Scientist: Which surface of the target does the binder cover? The target is a helix-turn-helix protein from an unclassified member of the Dolichocephalovirinae: MPRPIDQRVSDHVGAVVAETREKRGLSRAELARGMGISEVAMHHYEKGNRRITVDNLFTLASLLGKPVSHFYKGLEIEGPAALTPAPRAKVKTSA
The starting binder is a nanobody, with residues counted straight along the chain: QVQLQESGGGLVQPGGSLRLSCAASGTISGLAMAGWYRQAPGKERELVASIFPGGITVYAESVEGRFTISRDNVKNTLYLQMNSLKPEDTAMYYCRDGDSQSWGQGTQVTVSS

Here is the predicted structure of the unmutated complex.
């Protein structure tokens, strides 16, 4: 079963955060300190286990020196029905 | 490929001040993401202060209000101004560049009466 659209976004954005942090040579603890959160909370953001609020994403982008759009690169959204999880894309295409 | 050279350490009395410098050289300007770390004898290396690409700075709780990290992008140099020094600040201080993950060789700070 495909994941809900919000979980797919959280997984993707979290993974890009982790990748970008690693390329900047930052430990998770260092980025968490810049965010003003615990390392555990940062871990959950990176794993997609906790949704990143828009203000926290802005802060992450600022800390990592990237535009906000960076964290959405490569995220695919299924056609117009992706924001309407109801029946059309799931029922019609996965049969 | 970034080379880091710390300077400015020394012996100082409690309450004194020191300014550490870390000059970066190499093929590309470093220190866009950089920090100061310290290691006291018998202890693990710990973060003292970081400066992020957006210019945001963060500090260890033990040094907040006393130490100031800054960066001079023209000189490609990272600084740590250390005021109100205490004996517990005694350590080897290291500069680190995040993008290259390079460390300097360290400069000793000793705070003793």

Colleague: It covers a patch built from target helix residues Glu22 to Arg24, Glu30, Leu31, Arg33, Gly34 and Ser62 to Leu64, plus loop residues Gly25, Leu26 and Gly65. The patch has a greasy center, Leu26, Leu31 and Leu63, with charges around it. In the starting model, the binder's Phe52 (CDR2) sits on that center, Met33 (CDR1) touches Leu26, Ile56 (CDR2) touches Leu63, and in CDR3 Asp99 forms a salt bridge with Arg24 while Arg96's side chain hydrogen-bonds to Gly25's backbone. Both the structures and the binding outcomes here are computed from models of the complex, not measured.

Scientist: Round one is Met33Ile, in CDR1. Is it predicted to be an improvement on the running best, which is still the starting design?

Colleague: Yes, a large predicted improvement, so Ile33 is carried forward. Met33 touches target Leu26; Ile33 keeps that contact and adds one with Arg24, while Pro53 gives up Leu64. A plausible reason is that isoleucine's stiffer side chain suits this small greasy spot better than flexible methionine.

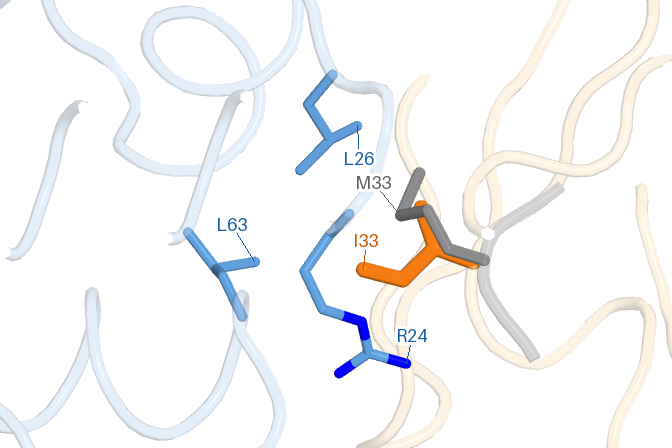
Met33Ile, with the old side chain in gray, the new one in orange and target residues Arg24, Leu26 and Leu63 in blue. In every panel, a dashed line is a polar contact in that particular model; the text goes by what most predictions agree on, which may be fewer bonds.

Scientist: Next, Gly98Gln in CDR3. How does it change affinity for the target?

Colleague: It probably lowers it, so Gly98 stays. Gly98 only grazes target Arg24 and Gly25. Gln98 reaches Leu26 and hydrogen-bonds to Glu30, and binder Arg96 now pairs with Glu30 but drops its bond to Gly25's backbone. The new polar contacts apparently don't repay the cost of a larger side chain and a displaced Arg96.

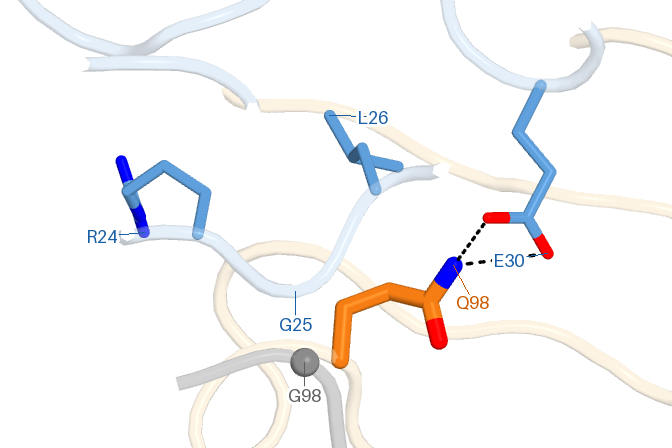
Gly98Gln beside target residues Arg24, Gly25, Leu26 and Glu30.

Scientist: Round three pairs Arg96Gln with Gly98Gln, both in CDR3. Is binding preserved?

Colleague: No, it's predicted to be much reduced, and neither change is kept. Arg96 starts with a side-chain hydrogen bond to target Gly25's backbone, and Gly98 lies close by. With both glutamines, the model finds no trustworthy placement, so there are no new contacts to read. Losing arginine's charge and reach may contribute, but the pair can't be separated here.

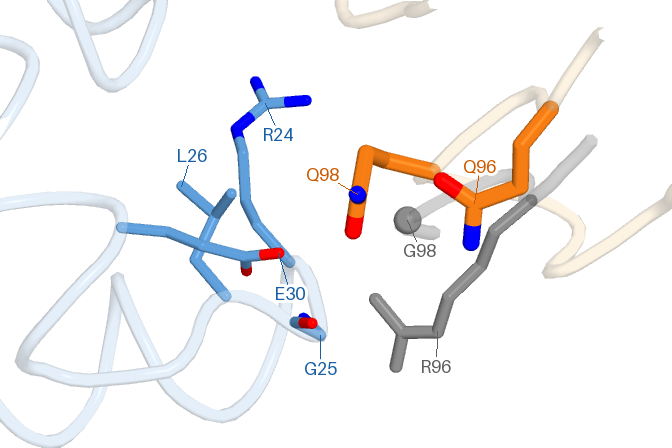
Arg96Gln and Gly98Gln near target residues Arg24, Gly25, Leu26 and Glu30.

Scientist: Now Ile33Tyr with Ser50Arg, in CDR1 and CDR2. Better, worse or the same as the running best?

Colleague: Worse, by a large predicted margin; Ile33 and Ser50 remain. Ile33 rests on target Arg24 and Leu26, and Ser50 sits near Glu30. The variant has no reliable modeled pose. Both newcomers are bulkier and more polar than isoleucine or serine can prepare the site for, which may be the trouble, though the blame can't be divided.

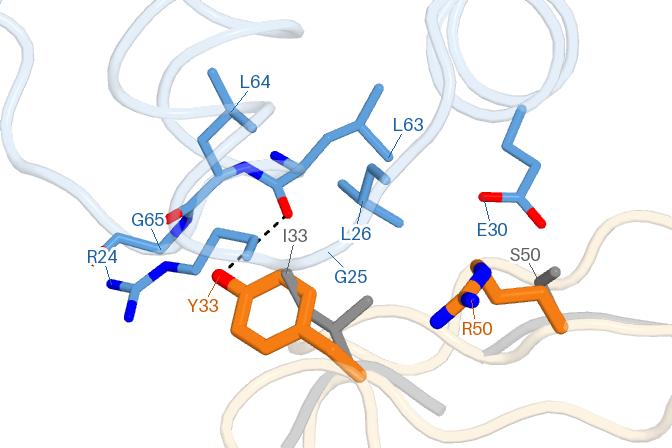
Ile33Tyr and Ser50Arg near target residues Arg24, Gly25, Leu26, Glu30, Leu63, Leu64 and Gly65.

Scientist: True or false: relative to the running best, Ile33Leu would favor binding.

Colleague: False; it is predicted to disfavor binding strongly, and Ile33 stays. Leucine is just as greasy and the same size, yet the contacts with target Arg24 and Leu26 can't be placed with confidence. That suggests side-chain shape matters here as well as greasiness.

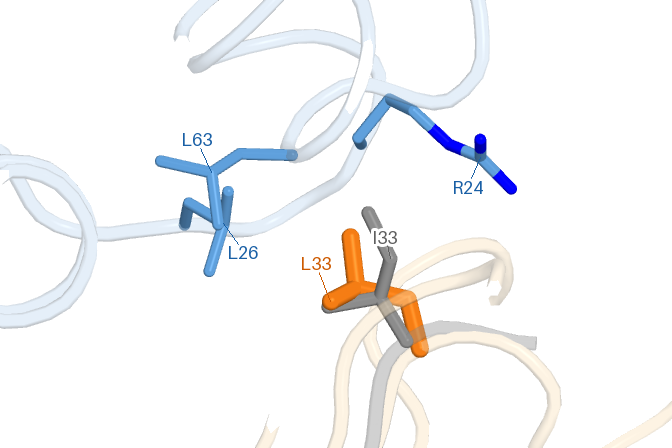
Ile33Leu facing target residues Arg24, Leu26 and Leu63.

Scientist: And Ile33Arg? Does binding get worse or better?

Colleague: Much worse, most likely, so Ile33 is retained. No dependable pose emerges. Arginine would put a positive charge where isoleucine meets target Leu26 and the already positive Arg24, so repulsion and the loss of a greasy contact are reasonable suspects.

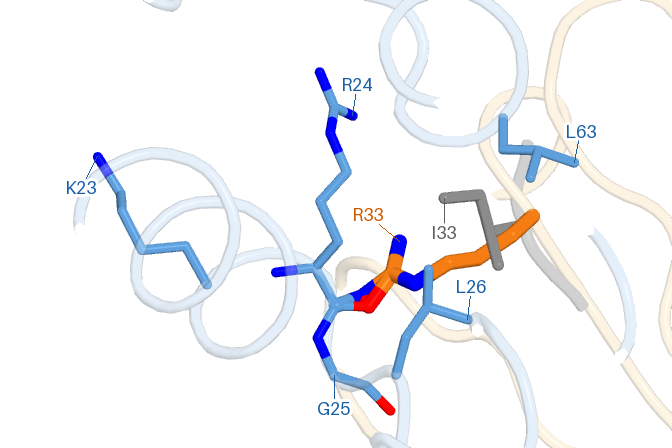
Ile33Arg near target residues Lys23, Arg24, Gly25, Leu26 and Leu63.

Scientist: Moving to CDR2, is Phe52Gly predicted to be an improvement on the running best?

Colleague: No, a large step backward, and Phe52 is kept. Its ring covers target Leu26, Gly34 and Leu63. Glycine has no side chain to do that, and the predicted complex loses its dependable placement, consistent with Phe52 being a main greasy anchor.

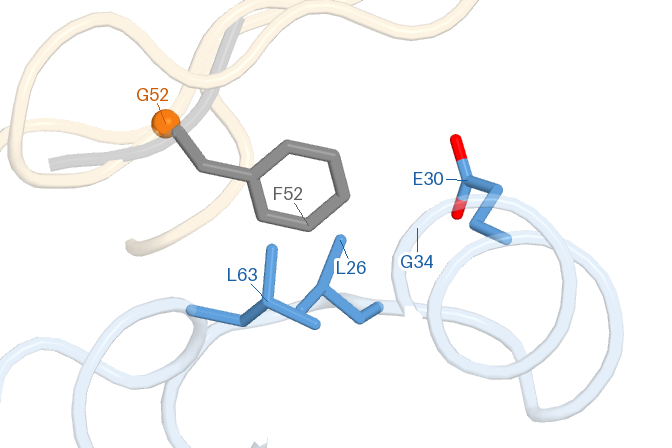
Phe52Gly, laid onto the earlier design's pose, with target residues Leu26, Glu30, Gly34 and Leu63.

Scientist: How do Ile56Tyr in CDR2 and Gln101Pro in CDR3 together change affinity?

Colleague: They probably lower it greatly, so neither enters the running best. Ile56 touches target Leu63, and Gln101 touches Gly25. The pair leaves no reliable pose. Tyrosine is bulkier and proline more rigid, but the contacts don't show which one does the harm.

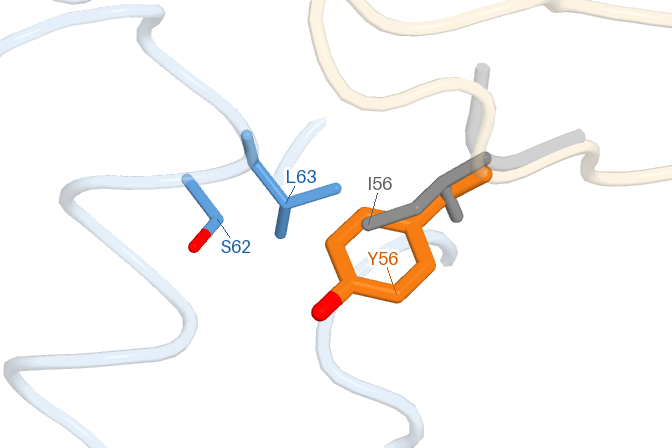
Ile56Tyr, laid onto the earlier design's pose, with target residues Ser62 and Leu63.

Scientist: Is binding preserved with Tyr59Trp, at the end of CDR2, plus Gly98Gln?

Colleague: No, it's predicted to be sharply reduced, and both original residues stay. Tyr59 lightly meets target Arg33, while Gly98 lies by Arg24 and Gly25. Again the pose is unreliable. Extra bulk at Gly98 is a likely contributor, given its poorer prediction alone; Tyr59Trp's share is unknown.

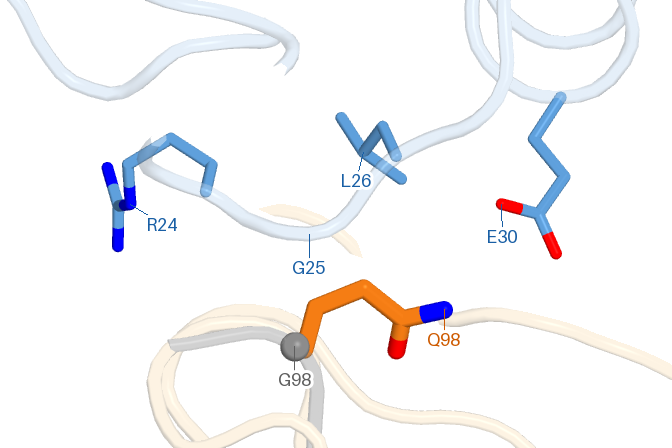
Gly98Gln near target residues Arg24, Gly25, Leu26 and Glu30.

Scientist: Next is Pro53Ala in CDR2. Better, worse or the same?

Colleague: Better, by prediction, and Ala53 joins the running best. Pro53 touches target Gly65. Ala53 gives that up for a backbone-to-backbone hydrogen bond with Leu63, and neighboring Gly54 gains one with Ser62. Removing proline's bulky ring may let this loop lie closer to the target's backbone.

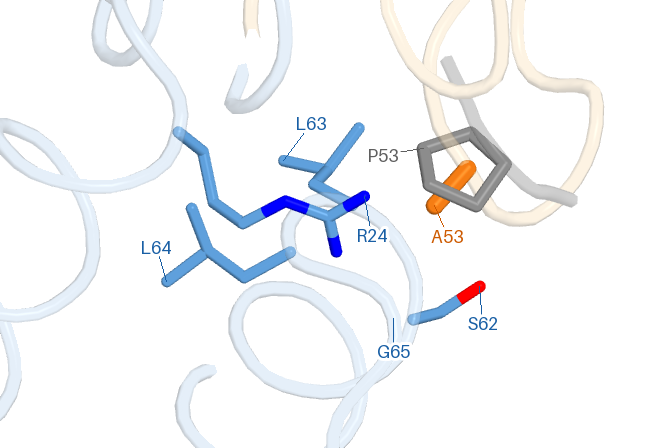
Pro53Ala near target residues Arg24, Ser62, Leu63, Leu64 and Gly65.

Scientist: True or false: Ala32Glu in CDR1 with Gln101Lys in CDR3 would favor binding.

Colleague: True, as predicted, and both are carried forward. Ala32 merely brushes target Arg24; Glu32 forms a salt bridge with it. Lys101 keeps Gln101's contact with Gly25 and adds a side-chain hydrogen bond to Glu22's backbone. Opposite charges at Arg24 and a longer reach at 101 fit the gain, though the two aren't tested apart.

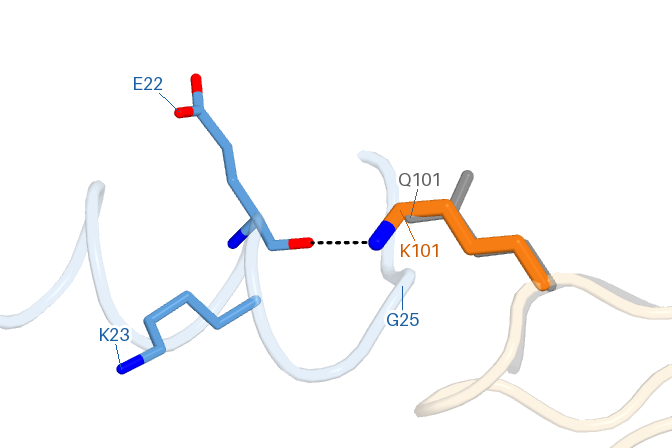
Gln101Lys near target residues Glu22, Lys23 and Gly25.

Scientist: What about Glu32Tyr with Phe52Lys? Does binding get worse or better?

Colleague: Far worse, most likely; Glu32 and Phe52 stay. Glu32 holds target Arg24 by charge, and Phe52 covers Leu26, Glu30, Leu31, Gly34 and Leu63. The variant yields no dependable pose. It removes a charge partner and puts a charged lysine over a largely greasy area, either of which could hurt.

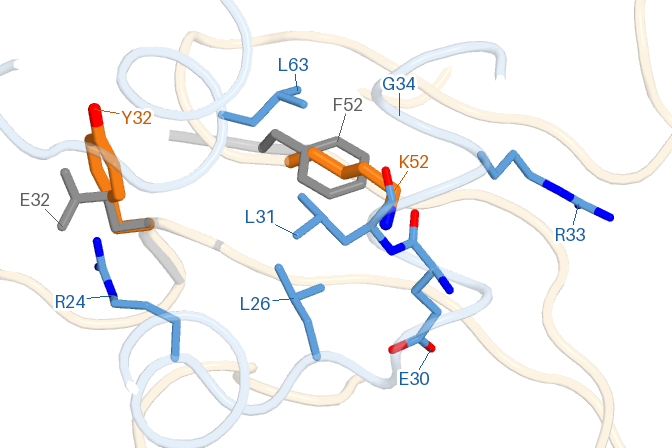
Glu32Tyr and Phe52Lys, laid onto the earlier design's pose, with target residues Arg24, Leu26, Glu30, Leu31, Arg33, Gly34 and Leu63.

Scientist: Is Ile33Phe with Gly54Lys predicted to be an improvement on the running best?

Colleague: No, a large step backward, so neither is adopted. Phe33 keeps target Arg24 and Leu64 but loses Leu26, and Glu32's salt bridge with Arg24 disappears. Lys54 still only skims Ser62. Leu47, Ser50 and Ile56 pick up contacts with Glu30 or Ser62, evidently too little to compensate. Phenylalanine's size may disturb CDR1, though Gly54Lys could share the blame.

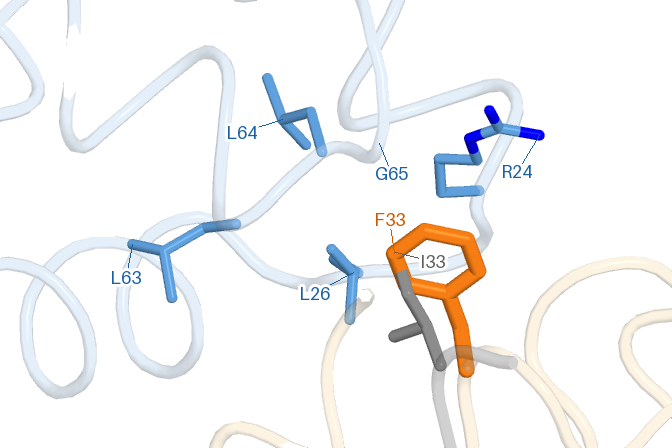
Ile33Phe near target residues Arg24, Leu26, Leu63, Leu64 and Gly65.

Scientist: How does Val58Glu in CDR2 with Lys101His in CDR3 change affinity?

Colleague: It probably lowers it, and Val58 and Lys101 remain. Glu58 keeps Val58's contact with target Arg33 and adds Gly34. His101 loses lysine's hydrogen bond to Glu22's backbone, and Phe52 loses Leu31. Histidine's shorter reach is a plausible cost; what Glu58 contributes is unclear.

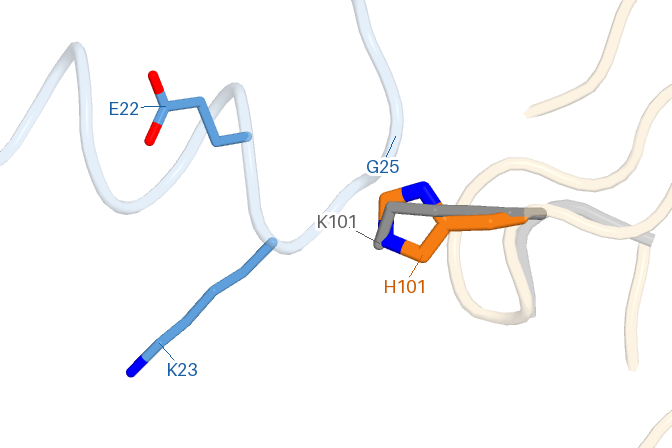
Lys101His near target residues Glu22, Lys23 and Gly25.

Scientist: Is binding preserved with Gly54Asn and Ile56Ser, both in CDR2?

Colleague: Preserved and improved, by prediction; both are carried forward. Asn54 keeps a backbone-to-backbone hydrogen bond with target Ser62 and adds side-chain contact with Ser62 and Leu63. Ser56 largely gives up Ile56's hold on Leu63. Elsewhere, Leu47 touches Glu30 and Ser50 hydrogen-bonds to it, while Lys101 leaves Gly25. Asparagine's small polar side chain suits Ser62, but the credit belongs to the pair.

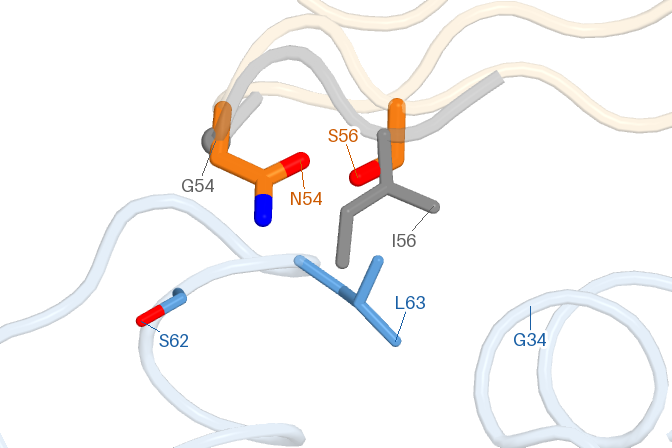
Gly54Asn and Ile56Ser near target residues Gly34, Ser62 and Leu63.

Scientist: Lys101Trp, then. Better, worse or the same?

Colleague: Worse, according to the prediction, so Lys101 stays. Trp101 lies against target Glu22 and Gly25 but lacks lysine's hydrogen bond to Glu22's backbone. Broad aromatic contact seems a poor exchange for that polar link.

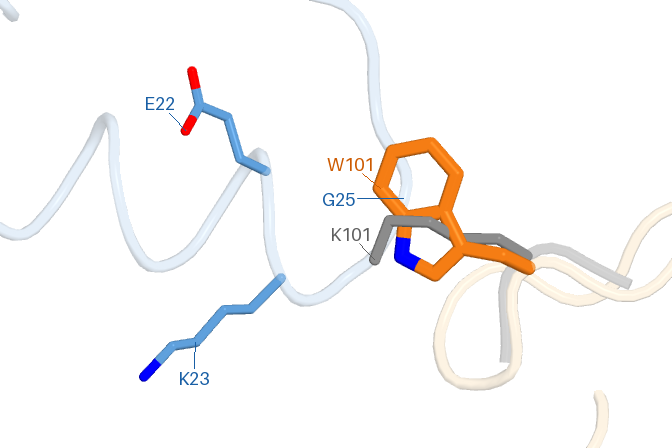
Lys101Trp near target residues Glu22, Lys23 and Gly25.

Scientist: True or false: Gly98Gln, placed in the present running best, would favor binding.

Colleague: False; it is predicted to disfavor binding strongly, and Gly98 stays. Gln98 presses on target Gly25, while Ser50's hydrogen bond and Phe52's contact with Glu30 both vanish. Glutamine's bulk may be pushing the rest of the interface out of place.

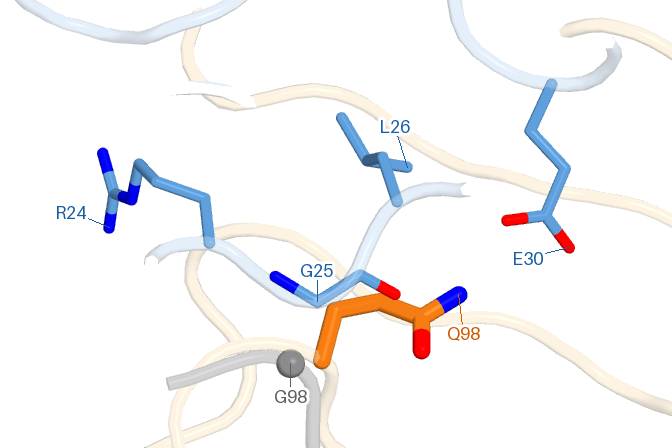
Gly98Gln near target residues Arg24, Gly25, Leu26 and Glu30.

Scientist: Which design stands at the end?

Colleague: The one from the Gly54Asn and Ile56Ser round, predicted to be far better than the start. It carries Ala32Glu, Met33Ile, Pro53Ala, Gly54Asn, Ile56Ser and Gln101Lys: QVQLQESGGGLVQPGGSLRLSCAASGTISGLEIAGWYRQAPGKERELVASIFANGSTVYAESVEGRFTISRDNVKNTLYLQMNSLKPEDTAMYYCRDGDSKSWGQGTQVTVSS

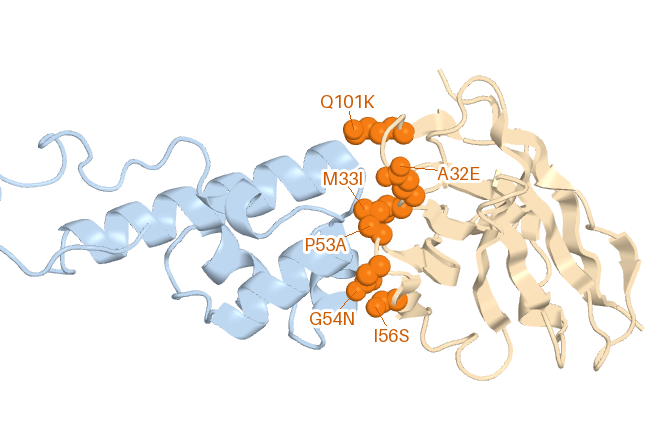
The whole final complex, with the target in pale blue, the binder in pale orange and the side chains that differ from the start as orange spheres.

Scientist: So what does this target want from a binder?

Colleague: The predictions favor a greasy anchor over target Leu26, Leu31 and Leu63, which Phe52 supplies; glycine there fares badly, as does lysine in a paired change. Position 33 favors isoleucine specifically: methionine, leucine and arginine all rank lower, and tyrosine and phenylalanine do too in pairs. Around that center, they favor negative side chains facing Arg24, as with Asp99 and Glu32, and polar partners for Glu30, such as Tyr37 and Ser50.

In CDR3, Arg96 and Lys101 reach the backbones of Gly25 and Glu22. Lysine looks better than tryptophan at 101, while its advantage over glutamine or histidine comes only from paired changes. Gly98 is best left small, since glutamine ranks lower every time. In CDR2, alanine at 53 is favored over proline, and asparagine at 54 with serine at 56 works as a pair beside Ser62 and Leu63. What to avoid is bulk at 98, a positive charge at 33, and giving up the Phe52 anchor for extra polar contacts at the edge.